Target, a Fis family transcriptional regulator from Burkholderiaceae: MKALYPETLDQLADRWTVLMNQLNRHEGRYHGQSYVDVAELVQQTEHIIKPDPFEQEVLQTVCRLTADGNLKMALFRLHEVIEARLERRGA

Starting nanobody: EVQLVESGGGLVQPGGSLTLSCAASGFTFSLFYMAWYRQAPGKKRELVAFITPDGNSDYMDSVKGRFTISRDNAKNSVYLQMNSLRAEDTAVYYCAASSYKLRMSSWGQGTLVTVSS

Structure prediction before any mutation:
């Protein structure tokens, strides 16, 4: 069981990688837990980054993609937000 | 030095086909997620397709069945095969690379695709 542990951008990126790998190994329809895991990662991202208005719009798009079942596209779009924040920190 | 150089853009008629290429250098290509984005005039940049290091891919809904992303790790290249092109596909297309493991992301300069009758 993975508790609510992403407390940093690095931990968020680690969880993103695990989840994307799980989805990539999946054939056919995703299980309901996969939808929950993606939605949870979005919420954890919002908590950690405290999104600006542009990022909020992107996260709304991620939520729509998740609800539509486009989980990989949702994750990859979410990746853009996380990566931009990691790059901003390193800059 | 990380470089992504897109090519293959041009003017094409509706219903036509075009193949975009992106040559990558300066990083371990096989470890990176690769993606194509596009930006039409007056619109925000949008994710078109991505491909994982292992070759798994996905697409935005409006291009599914018409576009195919692929990669050749031996040639450090990613491709976007675009078929059944429509006027709404007109945009500058950008190649992007990212890896959390290496904490690196990079974007190309873009290549223009114009779909016009």
């Amino acid at each position: 069981m993975k508790a609510l542990y992403p407390e940093t951008l690095d931990q968020l990126a680690d969880r993103w990688t695990v989840l994307m790998n799980q989805l990539n190994r999946h054939e056919g329809r995703y299980h309901g837990q996969s939808y929950v895991d993606v939605a949870e990662l979005v919420q954890q991202t919002e908590h950690i980054i405290k999104p600006d208005p542009f990022e909020q719009e992107v996260l709304q798009t991620v939520c729509r993609l998740t609800a539509d079942g486009n989980l990989k596209m949702a994750l990859f779009r979410l990746h853009e937000v996380i990566e931009a924040r990691l790059e901003r920190r390193g800059a | 030095e990380v470089q992504l150089v897109e090519s293959g853009g041009g003017l094409v008629q509706p219903g036509g086909s075009l193949t975009l290429s992106c040559a990558a250098s300066g990083f371990t290509f096989s470890l990176f997620y690769m993606a194509w984005y596009r930006q039409a005039p007056g619109k925000k940049r949008e994710l078109v397709a991505f491909i994982t290091p292992d070759g798994n891919s996905d697409y935005m809904d409006s291009v599914k069945g018409r576009f195919t992303i692929s990669r050749d790790n031996a040639k450090n290249s990613v491709y976007l095969q675009m078929n059944s092109l429509r006027a709404e596909d007109t945009a500058v297309y950008y190649c992007a690379a990212s890896s959390y493991k290496l904490r690196m992301s990079s974007w190309g300069q873009g290549t223009l695709v114009t779909v016009s009758s």

The site is a helical surface. Binder Y33, A35, L47 and F50 cover a largely hydrophobic patch around target W16, M20, M73 and F76. In CDR3, binder Y100 lies among target A13, W16, H79 and I82, near the acidic E83 and E87. Residues are numbered sequentially along each chain, not by an antibody scheme. All structures and binding effects here are computed predictions, with none measured at the bench.

Candidate 1 carries N56S and D58W in CDR2 and comes out far behind the starting design in the prediction. Originally, N56 touches target N24, and D58 rests against target K72 and M73. The mutant cannot be placed reliably, so its contacts offer no explanation.

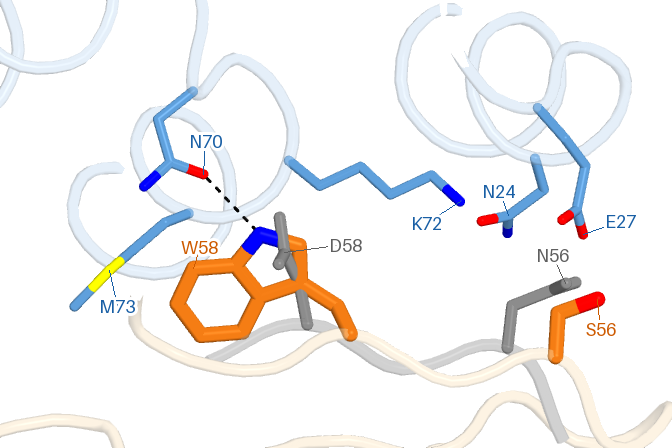
N56S and D58W near target N24, K72 and M73, with old side chains gray, new ones orange and target residues blue. The close-ups each come from a single predicted structure, whose polar contacts are dashed; the description keeps to bonds found in a majority of the models.

Candidate 2, with F50I and Y59F in CDR2, is expected to be a weaker binder. F50 contacts target M20, K72, M73 and F76, while Y59 only grazes M73. The new arrangement is uncertain, but isoleucine may cover this patch less well than a ring.

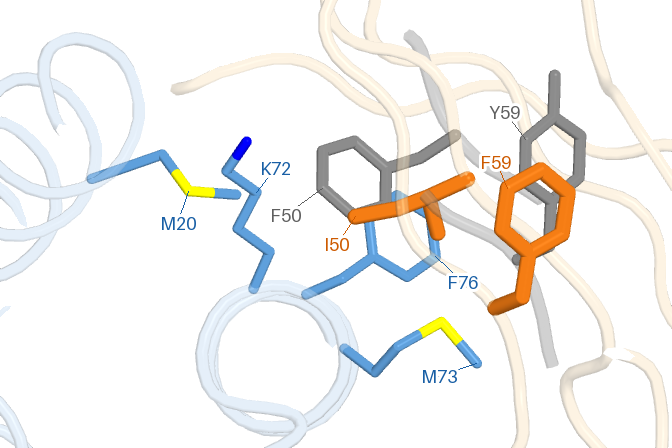
F50I and Y59F beside target M20, K72, M73 and F76.

Candidate 3 pairs D58Y with M104R in CDR3, and the predicted effect is negative. D58 starts against target K72 and M73, and M104 at the fringe of target E83 and E87. Arginine might seem suited to those acids, but no dependable geometry emerges to support that.

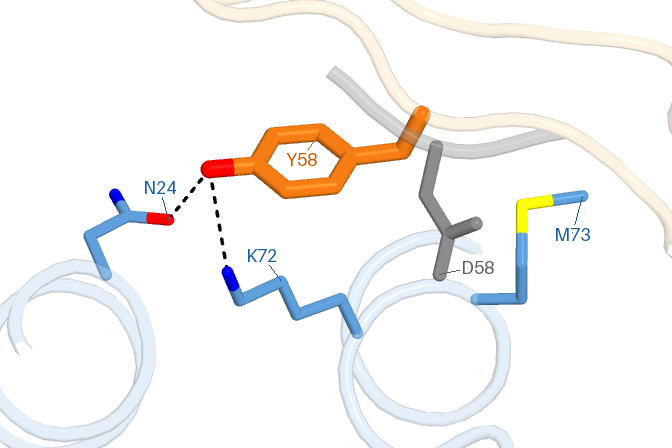
D58Y with target N24, K72 and M73.

Candidate 4 introduces N56G and Y100M and comes out far ahead in the prediction. G56 gives up the contact with target N24. M100 keeps the tyrosine's contacts with target A13, W16, H79, I82 and E83, but loses L86 and the hydrogen bonds to H79. Flexible methionine may fit this pocket more comfortably, or glycine may relax CDR2; the two cannot be separated. This becomes the working design, the reference for what follows.

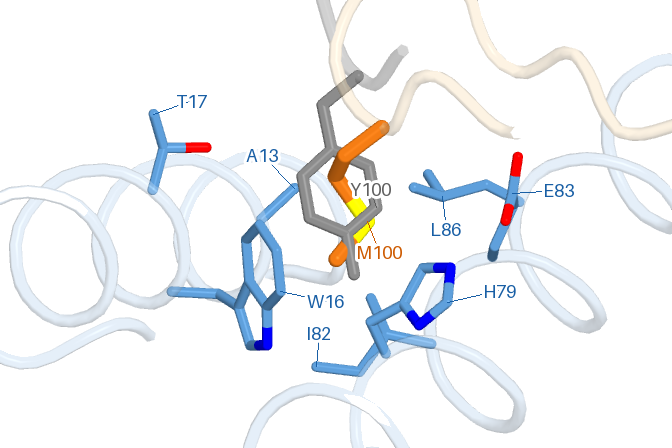
Y100M among target A13, W16, H79, I82 and L86.

For candidate 5, R103M and S105I in CDR3, the predicted effect is negative. R103 forms a salt bridge with target D10, though it also sits near the like-charged target R89; M103 merely brushes target E83 and E87. I105 trades serine's hydrogen bonds to E87 for contact with E83. Hydrophobic side chains plausibly suit this acidic area poorly.

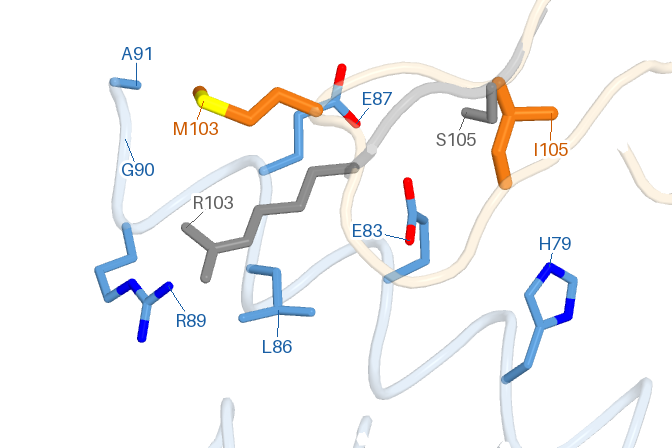
R103M and S105I near target E83, E87 and R89.

Candidate 6, Y33F in CDR1 with R103I, comes out about level in the prediction and is not kept. F33 meets target W16, M20 and F76 just as tyrosine does. I103 exchanges the bridge to target D10 for packing against L86 and E87, and binder S105 gains a hydrogen bond to target E83, so gains may offset losses.

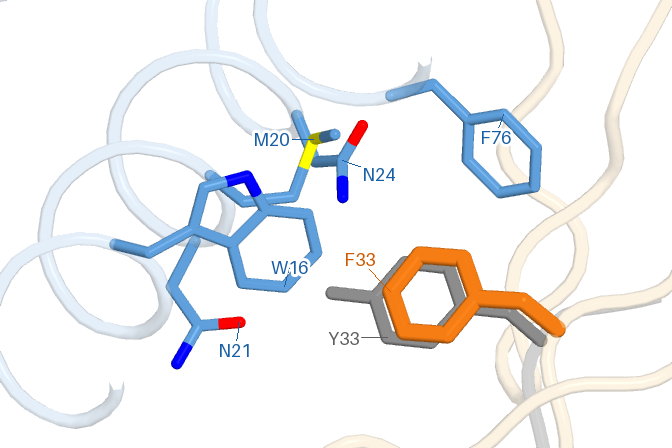
Y33F against target W16, M20 and F76.

With F50R and M100V, candidate 7 is expected to be a much weaker binder. Its placement is unresolved. Arginine would bring charge to where F50 meets target M73 and F76, and short, branched valine may not reach across methionine's pocket.

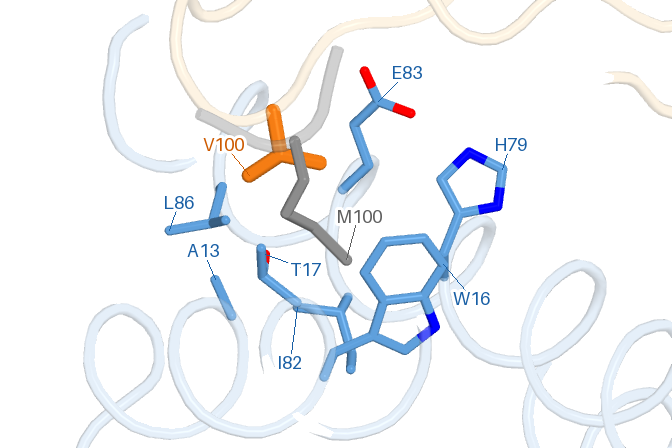
M100V overlaid on the working design's pose, with target A13, W16, H79 and I82.

Candidate 8 combines S57Q in CDR2 with M100H and falls far behind in the prediction. S57 hardly reaches target K72, whereas M100 is well surrounded. Polar histidine may be a poor partner for target W16 and I82, although no trustworthy complex shows this.

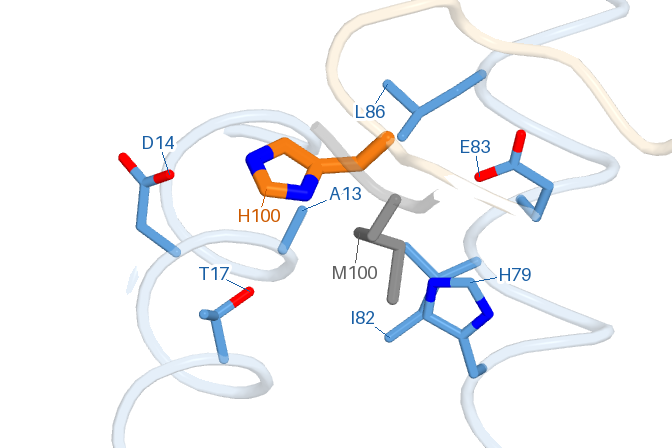
M100H near target A13, H79, I82 and E83.

Candidate 9 makes M100Y and R103K, with a strongly negative predicted effect. The mutations alter both the pocket residue and the bridge to target D10, and the new contacts are undetermined. The result fits a preference for methionine at binder position 100, but lysine may share the blame.

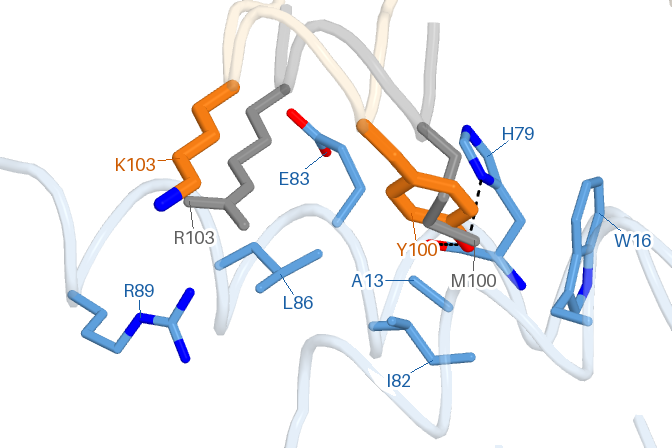
M100Y and R103K with target W16, H79, L86 and R89.

Candidate 10, D58F and M104F, comes out far behind in the prediction. F58 touches target K72 but no longer M73, and F104 loses the backbone hydrogen bond to target E83. Elsewhere, binder K44 loses its salt bridge to target E57, and binder D61 its hydrogen bond to target N70. New contacts, including binder M60 against target M73, apparently do not compensate.

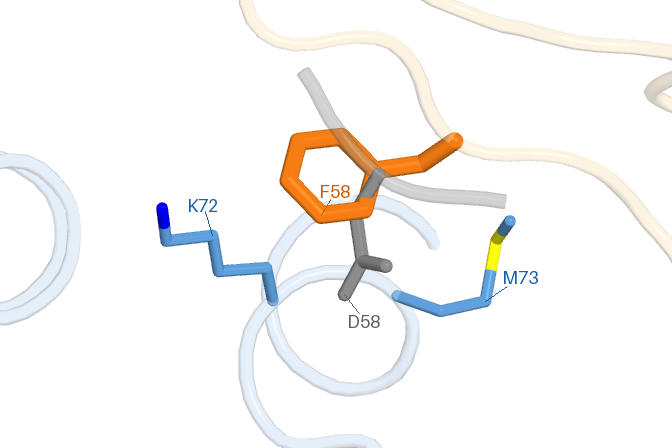
D58F beside target K72 and M73.

Candidate 11 places S98F and S105P in CDR3 and is expected to bind much more weakly. The serines hydrogen-bond to target H79 and E87, respectively. The model settles on no clear pose, but both hydroxyls are gone and proline constrains the backbone, which could disrupt those links.

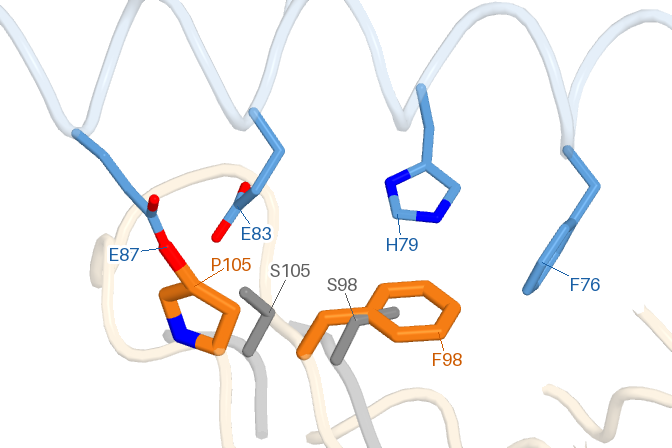
S98F and S105P near target H79, E83 and E87.

In candidate 12, D58Y and M104L, the predicted effect is strongly negative. D58 lies against target K72 and M73, and the M104 backbone bonds to target E83. Leucine could in principle keep that bond, and without a reliable placement the drop remains unexplained.

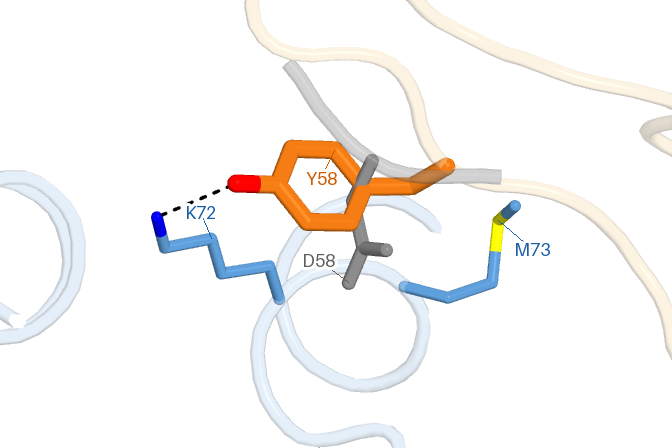
D58Y next to target K72 and M73.

Candidate 13 carries S98Y and M100H and lands far behind in the prediction. Both original residues contact target H79, with S98 making a hydrogen bond. The new contacts are uncertain; two added rings may crowd that histidine.

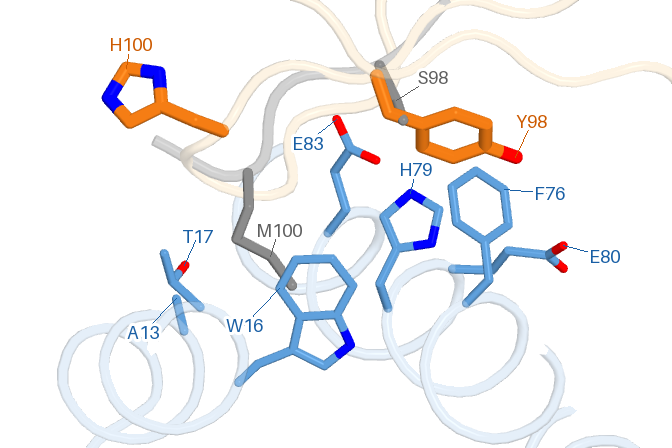
S98Y and M100H superimposed on the working design's pose, with target W16, F76 and H79.

Candidate 14, A35W in CDR1 with S98N, is expected to be a far weaker binder. A35 sits against target F76, and S98 bonds to target H79. No firm pose results. Tryptophan may be too large for alanine's space, and asparagine may not reproduce serine's bond.

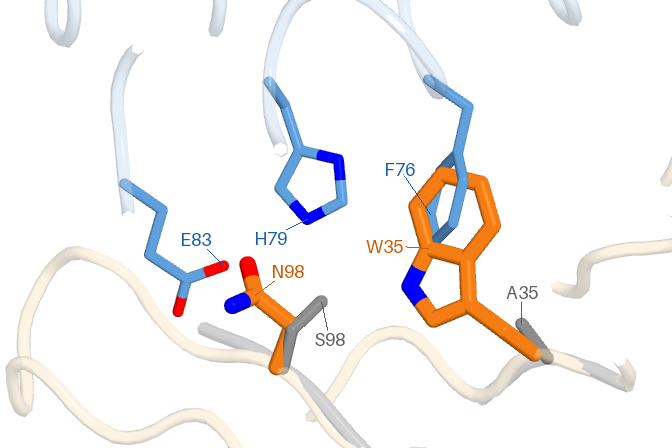
A35W and S98N laid onto the working design's pose, with target F76, H79 and E83.

Candidate 15 has A35V and S105Q, and the predicted effect is large and negative. V35 still touches target F76, but Q105 loses serine's hydrogen bonds to target E87. The links from binder K44 to target E57 and from binder M104 to target E83 also disappear. Extra bulk at either position may shift the nanobody.

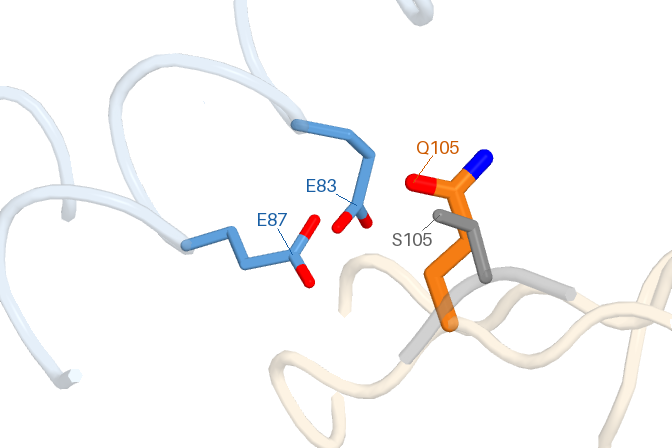
S105Q beside target E83 and E87.

Candidate 16 joins D58Y with S105K and comes out ahead in the prediction. Y58 lies along target K72 and hydrogen-bonds to it, while binder M60 takes over contact with target M73. K105 replaces the bonds to target E87 with a salt bridge to E83, a plausible charge match. Binder R103 gains a bond to the target D10 backbone and moves clear of R89, though binder D61 and M104 lose hydrogen bonds. Since D58Y also appears in candidates that fall behind, its value may depend on its partners. Both mutations enter the working design.

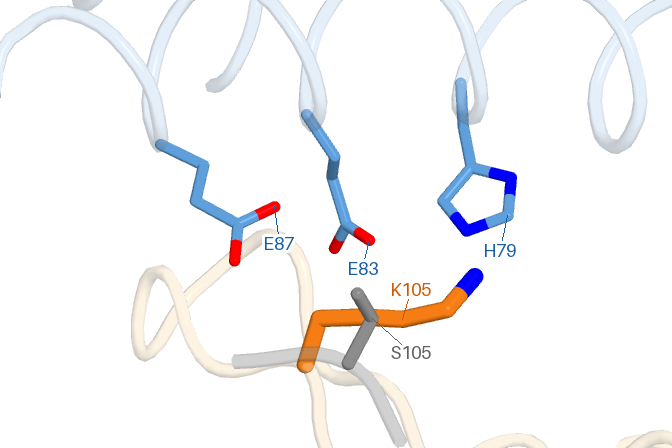
S105K with target H79, E83 and E87.

With Y58R and R103Q, candidate 17 is expected to be a much weaker binder. Y58 bonds to target K72, and R103 now bridges both target D10 and D14. The mutant's position is unclear, but R58 would face a like charge, and neutral glutamine cannot form salt bridges.

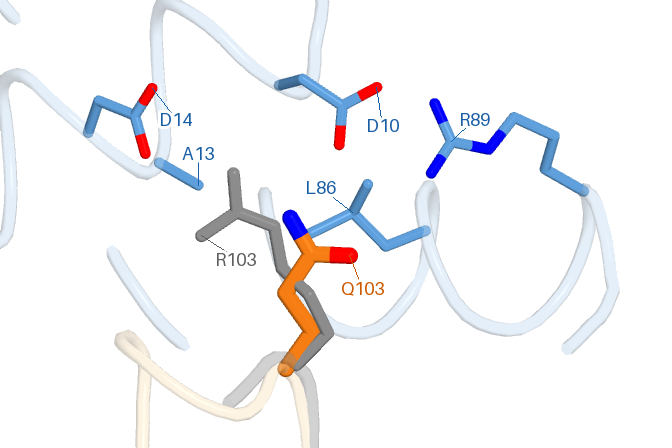
R103Q overlaid on the working design's pose, with target D10, A13 and D14.

Candidate 18 makes F50W and M104K, and the predicted effect is positive. W50 meets the same target residues as phenylalanine, M20, K72, M73 and F76, with a broader ring. M104 only skims target E83, and K104 has no lasting contact. Binder Y33 loses contact with target F76, and binder L47 with target M73 and R77. Tryptophan may cover the patch better, or lysine may complement the nearby acids from a distance. Both mutations are kept.

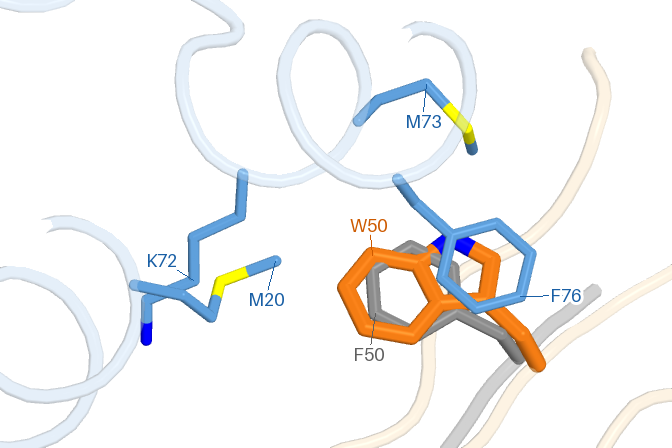
F50W against target M20, K72, M73 and F76.

The best design overall is candidate 18, carrying F50W, N56G, D58Y, Y100M, M104K and S105K. It comes out far ahead of the start in the prediction, with a confidently modelled interface.

Final sequence: EVQLVESGGGLVQPGGSLTLSCAASGFTFSLFYMAWYRQAPGKKRELVAWITPDGGSYYMDSVKGRFTISRDNAKNSVYLQMNSLRAEDTAVYYCAASSMKLRKKSWGQGTLVTVSS

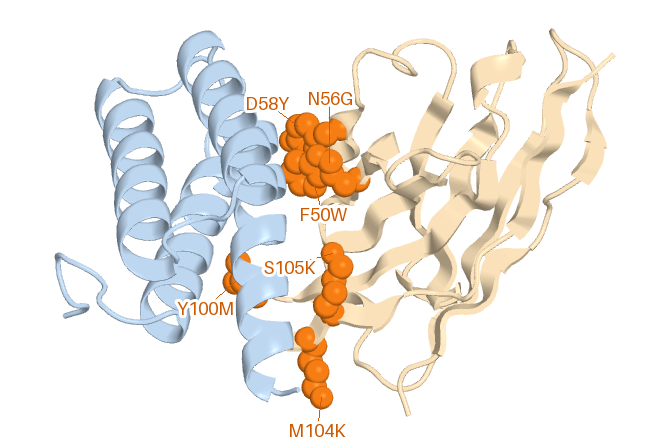
The whole final complex, with the target pale blue, the binder pale orange and the mutated side chains as orange spheres.

The predictions favor a binder with a hydrophobic center and positive charges facing the target's acids. At the center, that means a large aromatic at binder position 50 over target M20, M73 and F76, another ring at 33 against target W16, and methionine at 100 among target A13, W16, H79 and I82. At the edge, binder R103 pairs with target D10 and D14, and binder K105 lies against target E83. Binder Y37, Y58 and S98 supply hydrogen bonds to target E80, K72 and H79, respectively.

The predictions argue against enlarging binder A35 or S98, putting isoleucine or arginine at 50, placing arginine at 58, or exchanging M100 for valine, histidine or tyrosine. Because the mutations come in pairs, each of these single-position preferences remains an inference.